# Designing a minibinder for an acyl carrier protein

Our target was an acyl carrier protein from Chitinophaga.

Target sequence: MGPWLYTCAQCGAQNHFEVSAMLLPEIHCRACGFVKTNPPEVRERVGKALEEHKWYAGFLELILAVEEELGISFEDADFPQPFVIWRRLLEVTLQRAGTVVAEKQAMGILSHCAGITEMDIRQRLDEPVHV

Starting binder sequence: MEEFDYLESFFKIRDLIKTQVSKKNRKKVLKILRKIFTEKEFSGEDVSELLKYFSKEDVLFILEIAKYLQ

This is the structural model for those sequences.
């Protein structure tokens, strides 16, 4: 049972893989057999993020900005894994902001604070947060 | 037993910033913290600047985290 939570793009099943699986060329969903390919450029980006993701000031700046914009407070219990992926950050942001804050508003704030597009975030949901 | 909890430490630093640093000074403090956490060496001037905001004990905690990030 590994600390990386991958949500299968085909069936939606949650897979608990080792962190090293992020760097494999291919991984297989344990529920449906769907093959997720990881191109070299994705593996390079993730590898750098894993080296620097621990708690760099960039991530701290992101969290503080989101908390201020939405009036929420994150807690370490919100992130039960040793690192934070975009899917979890988005989920917790919505949970703590409540249903009044539309997913579009939360995504826009994350995008603005992180300096990447909303499409980038949606494509990187299972990747470590790196800013 | 003595494993370092990166996320717990992260939120302790978040709390220190929110309680000890006014909103107008946070960008300055975060720039110093970015230097301390990402560079292998930092100066006594950086430590002196942090002491304007944080207690000696809290600055030592910050420096301990920097060692684990190296």
């Amino acid at each position: 049972m590994g600390p990386w939570l991958y949500t299968c793009a085909q069936c939606g099943a949650q897979n608990h893989f080792e962190v090293s699986a992020m760097l494999l060329p291919e991984i297989h969903c344990r529920a449906c057999g769907f093959v997720k390919t990881n191109p070299p450029e994705v593996r390079e980006r993730v590898g750098k993020a894993l080296e620097e993701h621990k708690w760099y000031a960039g991530f701290l700046e992101l969290i503080l900005a989101v908390e201020e914009e939405l009036g929420i407070s994150f807690e370490d219990a919100d992130f039960p894994q040793p690192f934070v992926i975009w899917r979890r950050l988005l989920e917790v942001t919505l949970q703590r902001a409540g249903t009044v804050v539309a997913e579009k508003q939360a995504m826009g704030i994350l995008s603005h604070c992180a300096g990447i597009t909303e499409m980038d975030i949606r494509q990187r949901l299972d990747e470590p947060v790196h800013v | 037993m003595e494993e370092f909890d990166y996320l717990e430490s992260f939120f302790k630093i978040r709390d220190l910033i929110k309680t000890q640093v006014s909103k107008k000074n946070r960008k300055k403090v975060l720039k110093i913290l970015r230097k301390i956490f990402t560079e292998k060496e930092f100066s006594g001037e950086d430590v002196s600047e942090l002491l304007k905001y944080f207690s000696k004990e809290d600055v030592l905690f910050i420096l301990e985290i920097a060692k684990y990030l190296q």

Every structure and change in binding here was predicted by a computational model, and none was observed in an experiment.

## The binder's first two helices

We began in the binder's second helix, with phenylalanine in place of Thr38, a residue that had no lasting contact with the target. Our model suggested that this mutation hindered recognition, so the starting design remained the parent, the best design so far. The ring found no steady partner either, and the contacts left the loss unexplained.

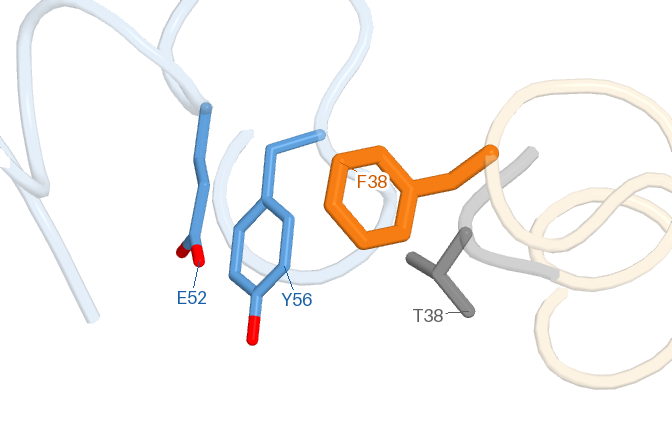
Phenylalanine (orange) in place of the binder's Thr38 (gray), with target residues Glu52 and Tyr56 in blue. These views use one predicted model apiece and draw its polar contacts as dashes; the discussion ignores those that don't recur across predictions.

Next came glutamate in place of Phe11, whose ring reached from the first helix to the target's Phe74, Glu75, Asp76 and Phe79. This variant was expected to bind far less tightly than the parent. Of those partners the glutamate kept only Asp76, another negative charge, and the binder's Arg14 lost its packing against target Leu64 and Glu67. Lost hydrophobic contact and charge repulsion probably both contributed.

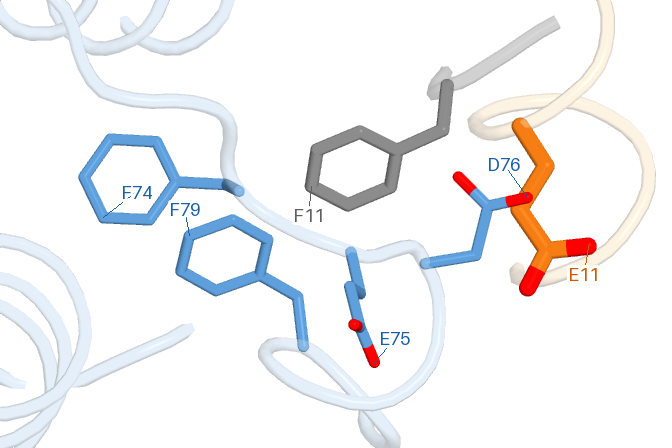
Glutamate in place of Phe11, with the target's Phe74, Glu75, Asp76 and Phe79.

Then we had histidine in place of Phe37, a second-helix residue that only grazed the target's Tyr56. The predicted outcome was a less stable complex. Histidine grazed the same tyrosine, while the binder's Leu7 slipped off target Pro82. A more polar ring may have suited this spot poorly, though the contacts said little.

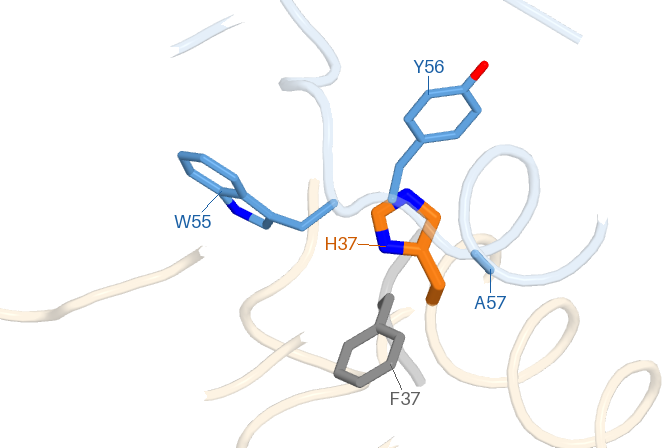
Histidine in place of Phe37, with the target's Trp55, Tyr56 and Ala57.

Early in the first helix, a round put proline in place of Tyr6, which lightly brushed the target's Trp55. The model suggested that recognition was unaffected, and we kept the parent. Proline settled against target Trp55 and Tyr56. Helices often tolerate proline near their start, which may explain why it cost nothing appreciable.

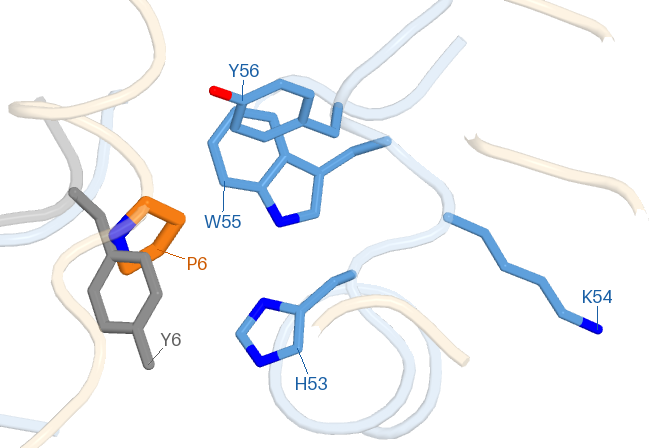
Proline in place of Tyr6, with the target's His53, Lys54, Trp55 and Tyr56.

What about tyrosine in place of Thr38, still without a steady partner on the target? That variant was predicted to bind less tightly than the parent. Yet the tyrosine lay against the target's His53, Lys54 and Ala57 and hydrogen-bonded to the Lys54 backbone. Both aromatic residues had now fared worse here, so bulk may have carried a cost that these contacts did not reveal.

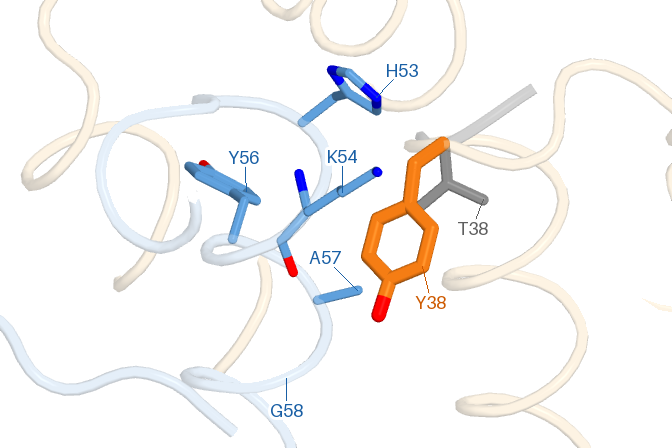
Tyrosine in place of Thr38, with the target's His53, Lys54, Tyr56 and Ala57.

Staying on the second helix, we tried tryptophan in place of Leu30, which nestled against the target's Leu60, Glu61 and Leu64. The computed outcome was a greatly destabilized complex. The model could not place this variant reliably, so we had no new contacts to read. Plausibly, the double ring was too large for the space against the target's helix.

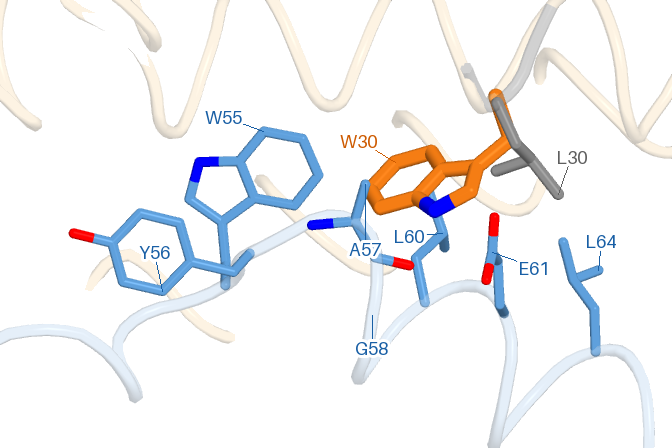
Tryptophan in place of Leu30, overlaid on the parent's pose, with the target's Leu60, Glu61 and Leu64.

## Around the target's aromatic patch and Glu67

Back on the first helix, we tried methionine in place of Leu7, which rested on the target's Phe79 and Pro82. Our model suggested that this enhanced recognition, and the variant became the new parent. Methionine kept target Phe79 and exchanged Pro82 for Trp55. Its longer, flexible side chain probably fitted better between the aromatic rings.

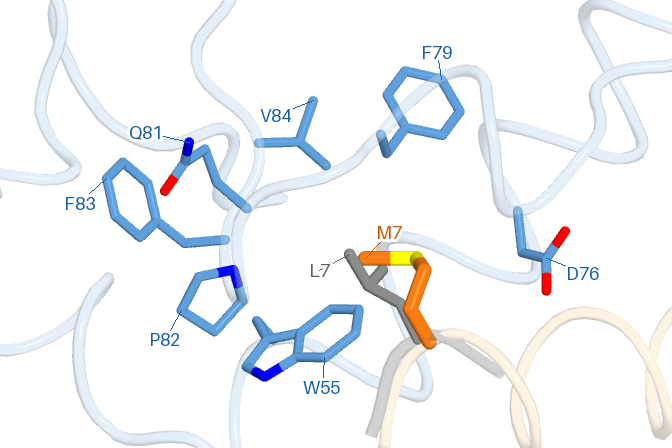
Methionine in place of Leu7, with the target's Trp55, Phe79 and Pro82.

The following round put tyrosine in place of that Met7, between target Trp55 and Phe79. This variant was expected to bind less tightly than its parent, so methionine stayed. Tyrosine kept both partners, added the target's Phe59, Pro82 and Val84, and hydrogen-bonded to the backbone of Gln81 and Pro82. Notice that extra contacts again failed to help. Perhaps the rigid ring made them at the price of a strained fit.

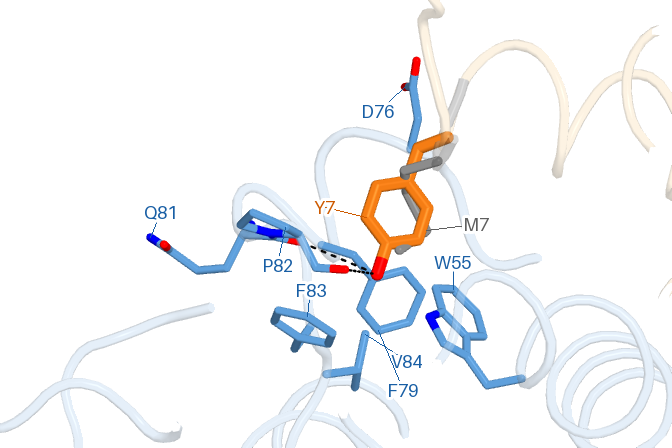
Tyrosine in place of Met7, with the target's Trp55, Phe79, Gln81, Pro82 and Val84.

Then came isoleucine in place of Phe11, the ring lying across target Phe74, Glu75, Asp76 and Phe79. The predicted outcome was a much less stable complex. Isoleucine reached only Asp76, and the binder's Phe10 and Arg14 lost some packing, although its Met7 and Ile13 gained some. Since a hydrophobic replacement had fared badly just as a charged one had, this site seemed to need the ring's size and shape.

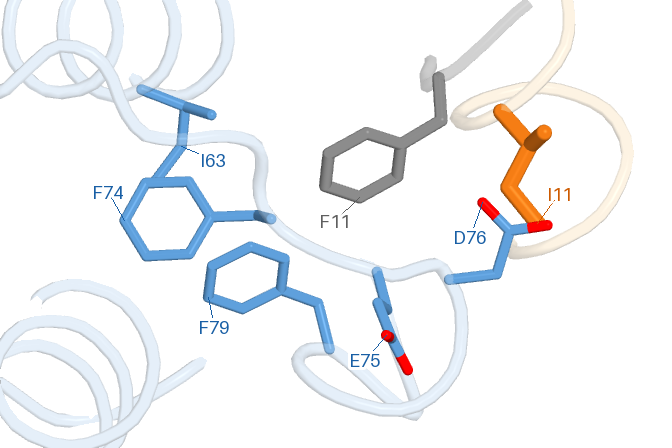
Isoleucine in place of Phe11, with the target's Ile63, Phe74, Asp76 and Phe79.

Farther along that helix, we tried arginine in place of Lys18, which leaned on the target's Leu64 and formed a salt bridge with Glu67. The model suggested no real effect on recognition, and lysine stayed. Arginine preserved both interactions and added a hydrogen bond to target Ser73. Either long, positive side chain apparently did the job.

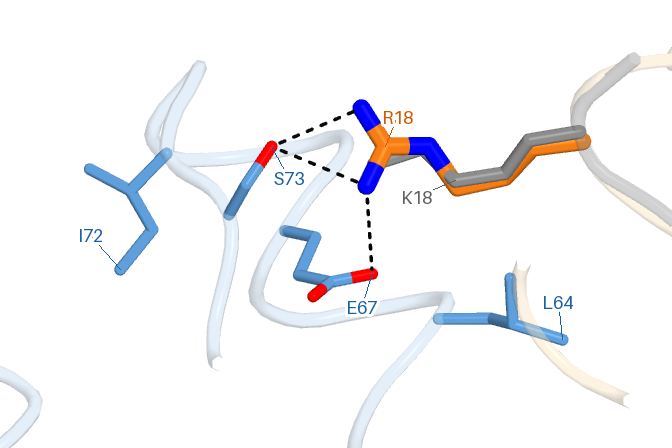
Arginine in place of Lys18, with the target's Leu64, Glu67 and Ser73.

Next was valine in place of Phe37, which in this parent sat against the target's Tyr56 and Ala57. The variant was predicted to bind about as well as the parent and was not carried forward. Valine held on to Tyr56 alone, and the binder's Tyr6 lost a backbone hydrogen bond to that residue. Set beside the histidine result, this hinted that hydrophobic character mattered more than a ring here.

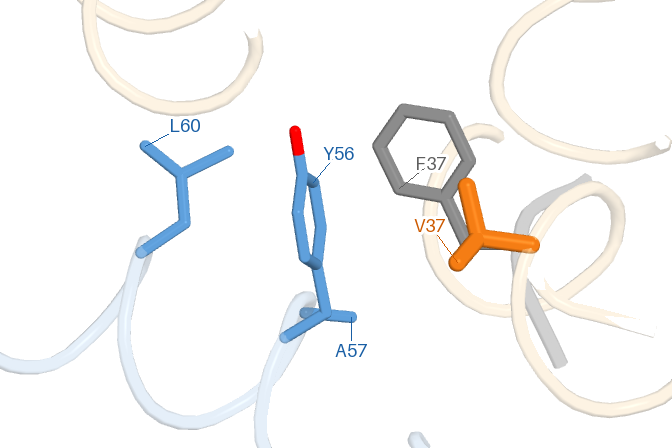
Valine in place of Phe37, with the target's Tyr56, Ala57 and Leu60.

Another round put glutamate in place of Met7, the link between target Trp55 and Phe79. The computed outcome was severe destabilization of the complex. Glutamate left both rings and lay against the target's Asp76 and Pro80 instead. A negative charge was probably a poor match for a hydrophobic patch with an acidic neighbor.

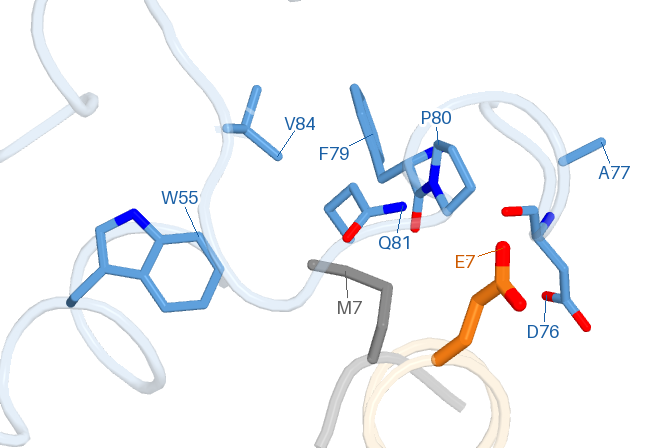
Glutamate in place of Met7, with the target's Trp55, Asp76, Phe79 and Pro80.

A turn along the helix, we tried leucine in place of Phe10, which touched the target's Tyr56, Phe59, Leu60 and Ile63 and made a backbone hydrogen bond to Tyr56. Our model suggested enhanced recognition, and this became the parent, now carrying Met7 and Leu10. Leucine kept all those interactions except the one with Ile63, while the binder's Ile13 took over from Ile17 against target Leu60. The smaller side chain may have let the helix seat more comfortably.

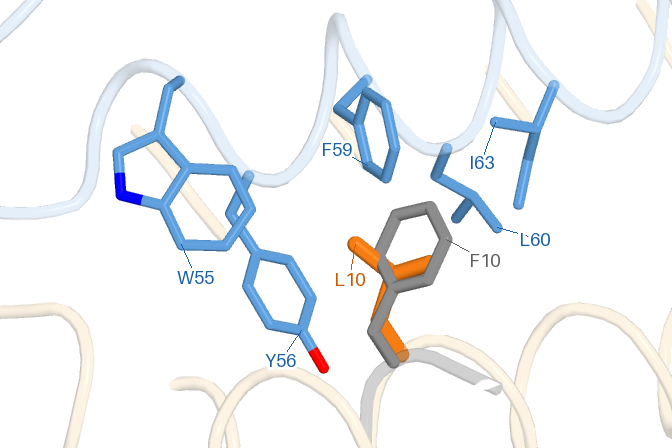
Leucine in place of Phe10, with the target's Tyr56, Phe59, Leu60 and Ile63.

## Along the target's helix from Tyr56 to Leu64

We returned to the second helix with methionine in place of Leu30, the neighbor of target Leu60, Glu61 and Leu64. This variant was expected to bind about as well as the parent, so leucine stayed. Methionine lost Leu64, while the binder's Lys23 gained a salt bridge to target Glu68. Unlike tryptophan, a flexible residue near leucine's size seemed to fit.

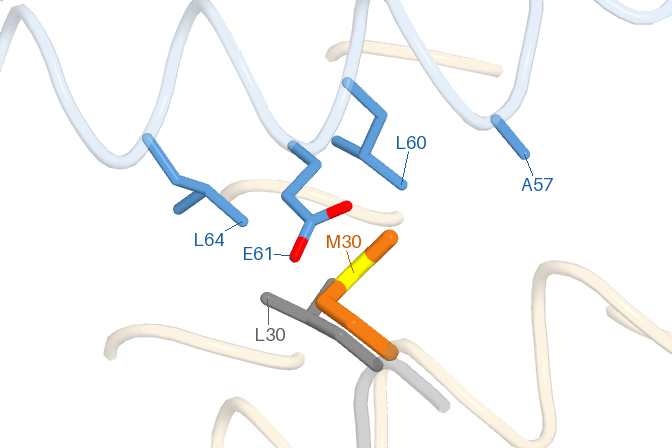
Methionine in place of Leu30, with the target's Ala57, Leu60, Glu61 and Leu64.

On the fourth helix came tyrosine in place of Ile65, which pressed against the target's Tyr56. The predicted outcome was a destabilized complex. The new ring only skimmed Tyr56, and the binder's Ser9 and Leu10 lost their hydrogen bonds to it. The added bulk probably disturbed the way the binder cradled that target tyrosine.

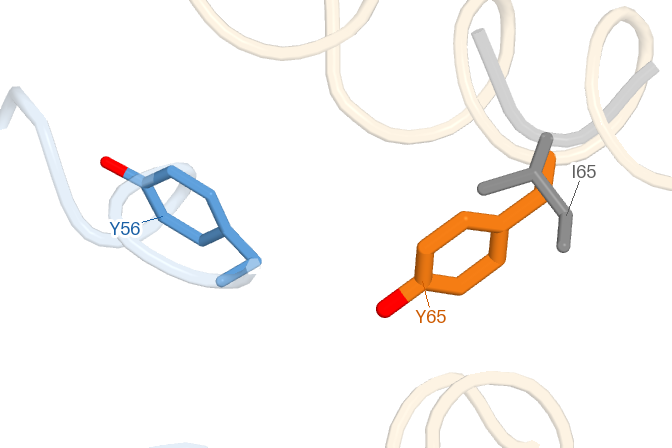
Tyrosine in place of Ile65, with the target's Tyr56.

Then we had aspartate in place of Thr38, which by now just reached the target's Ala57. The model suggested that recognition was essentially unchanged, and threonine stayed. Aspartate met target Lys54 and Ala57 and hydrogen-bonded to the backbone of Tyr56, Ala57 and Gly58. Small acidic side chains often cap the start of a helix this way, but the cost of shedding water, or the loss of binder Ser9's bond to target Tyr56, may have offset any gain.

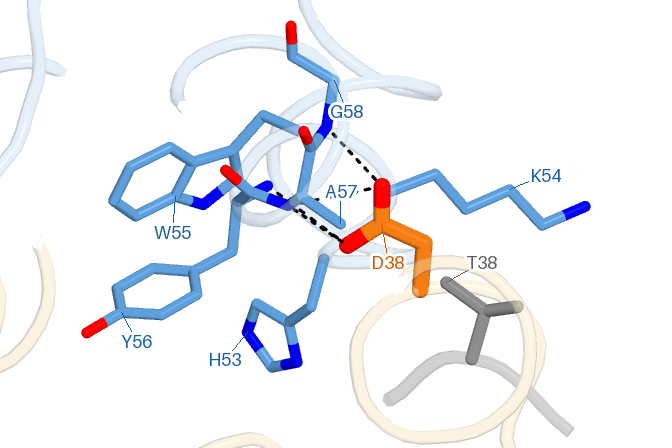
Aspartate in place of Thr38, with the target's Lys54, Tyr56, Ala57 and Gly58.

## Beside the target's Asp76

The next mutation was glutamine in place of Met7, which in this parent touched the target's Trp55, Phe59, Asp76 and Phe79. The variant was predicted to bind less tightly than the parent. Glutamine kept only Phe79 and picked up target Gln81. Because it is about as long as methionine, its polarity was the likely problem.

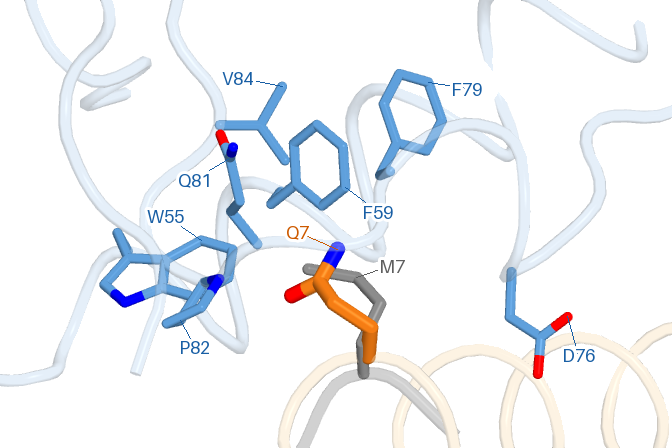
Glutamine in place of Met7, with the target's Trp55, Phe59, Phe79 and Gln81.

Next door, we tried lysine in place of Glu8, which made only glancing contact with the target's Asp76. The computed outcome was a complex of about the same stability, and we kept the parent. Lysine stayed on the fringe of Asp76 without forming a salt bridge, which may be why reversing the charge brought no benefit.

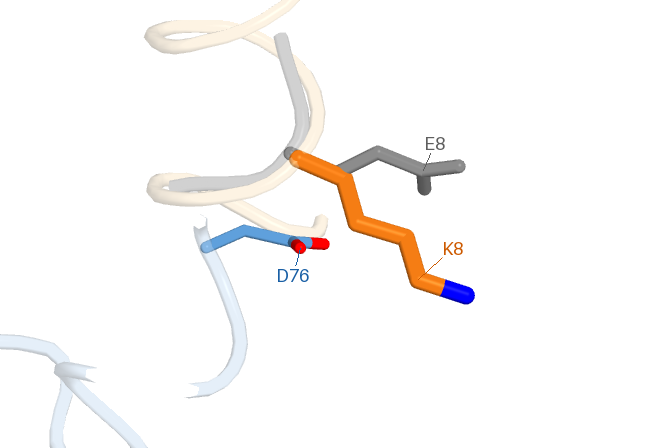
Lysine in place of Glu8, with the target's Asp76.

And tyrosine in place of Glu8, at that same edge of target Asp76? Our model suggested that it left recognition unaffected, so glutamate stayed. The ring scarcely met Asp76, and the position seemed too peripheral for its chemistry to matter much.

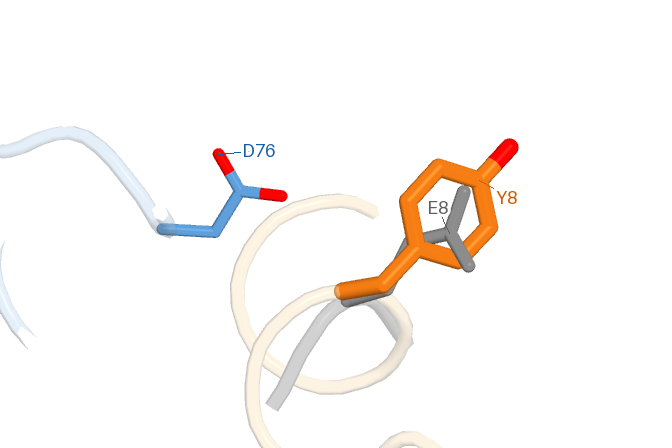
Tyrosine in place of Glu8, with the target's Asp76.

## What this target wants from a binder

The best design overall carried methionine in place of Leu7 and leucine in place of Phe10. It was predicted to bind far better than the starting design, and the model was confident of its interface.

Final binder sequence: MEEFDYMESLFKIRDLIKTQVSKKNRKKVLKILRKIFTEKEFSGEDVSELLKYFSKEDVLFILEIAKYLQ

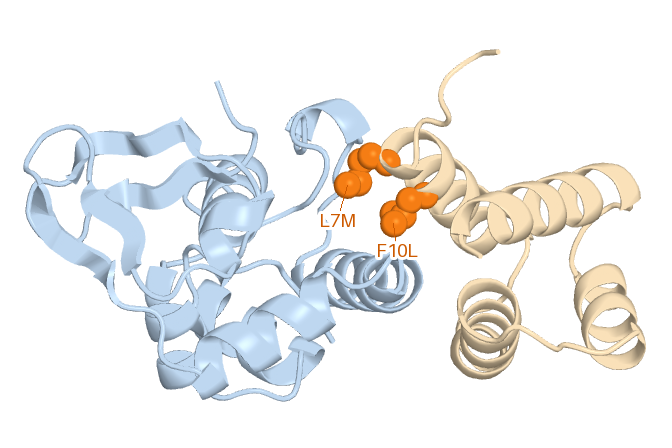
The whole final complex, with the target in pale blue, the binder in pale orange, and the binder's Met7 and Leu10 side chains as orange spheres.

The predictions favored a first helix with a closely fitted hydrophobic face: flexible methionine at position 7 against the target's Trp55, Phe59 and Phe79, leucine at 10 against Tyr56, Phe59 and Leu60, and phenylalanine at 11 against Phe74 and Phe79. Beside them, the binder's Arg14 and Lys18 paired with target Glu67. Arginine served equally at 18, while position 14 was never varied.

For support, they favored moderately sized hydrophobic residues on the binder: leucine or methionine at 30, phenylalanine or valine at 37, and isoleucine at 65. Binder positions 6 and 8 tolerated what was tried. The choices to avoid, by these predictions, were polar or charged side chains at 7, loss of the ring at 11, histidine at 37, and bulky aromatics at 7, 30, 38 and 65, even where they added contacts.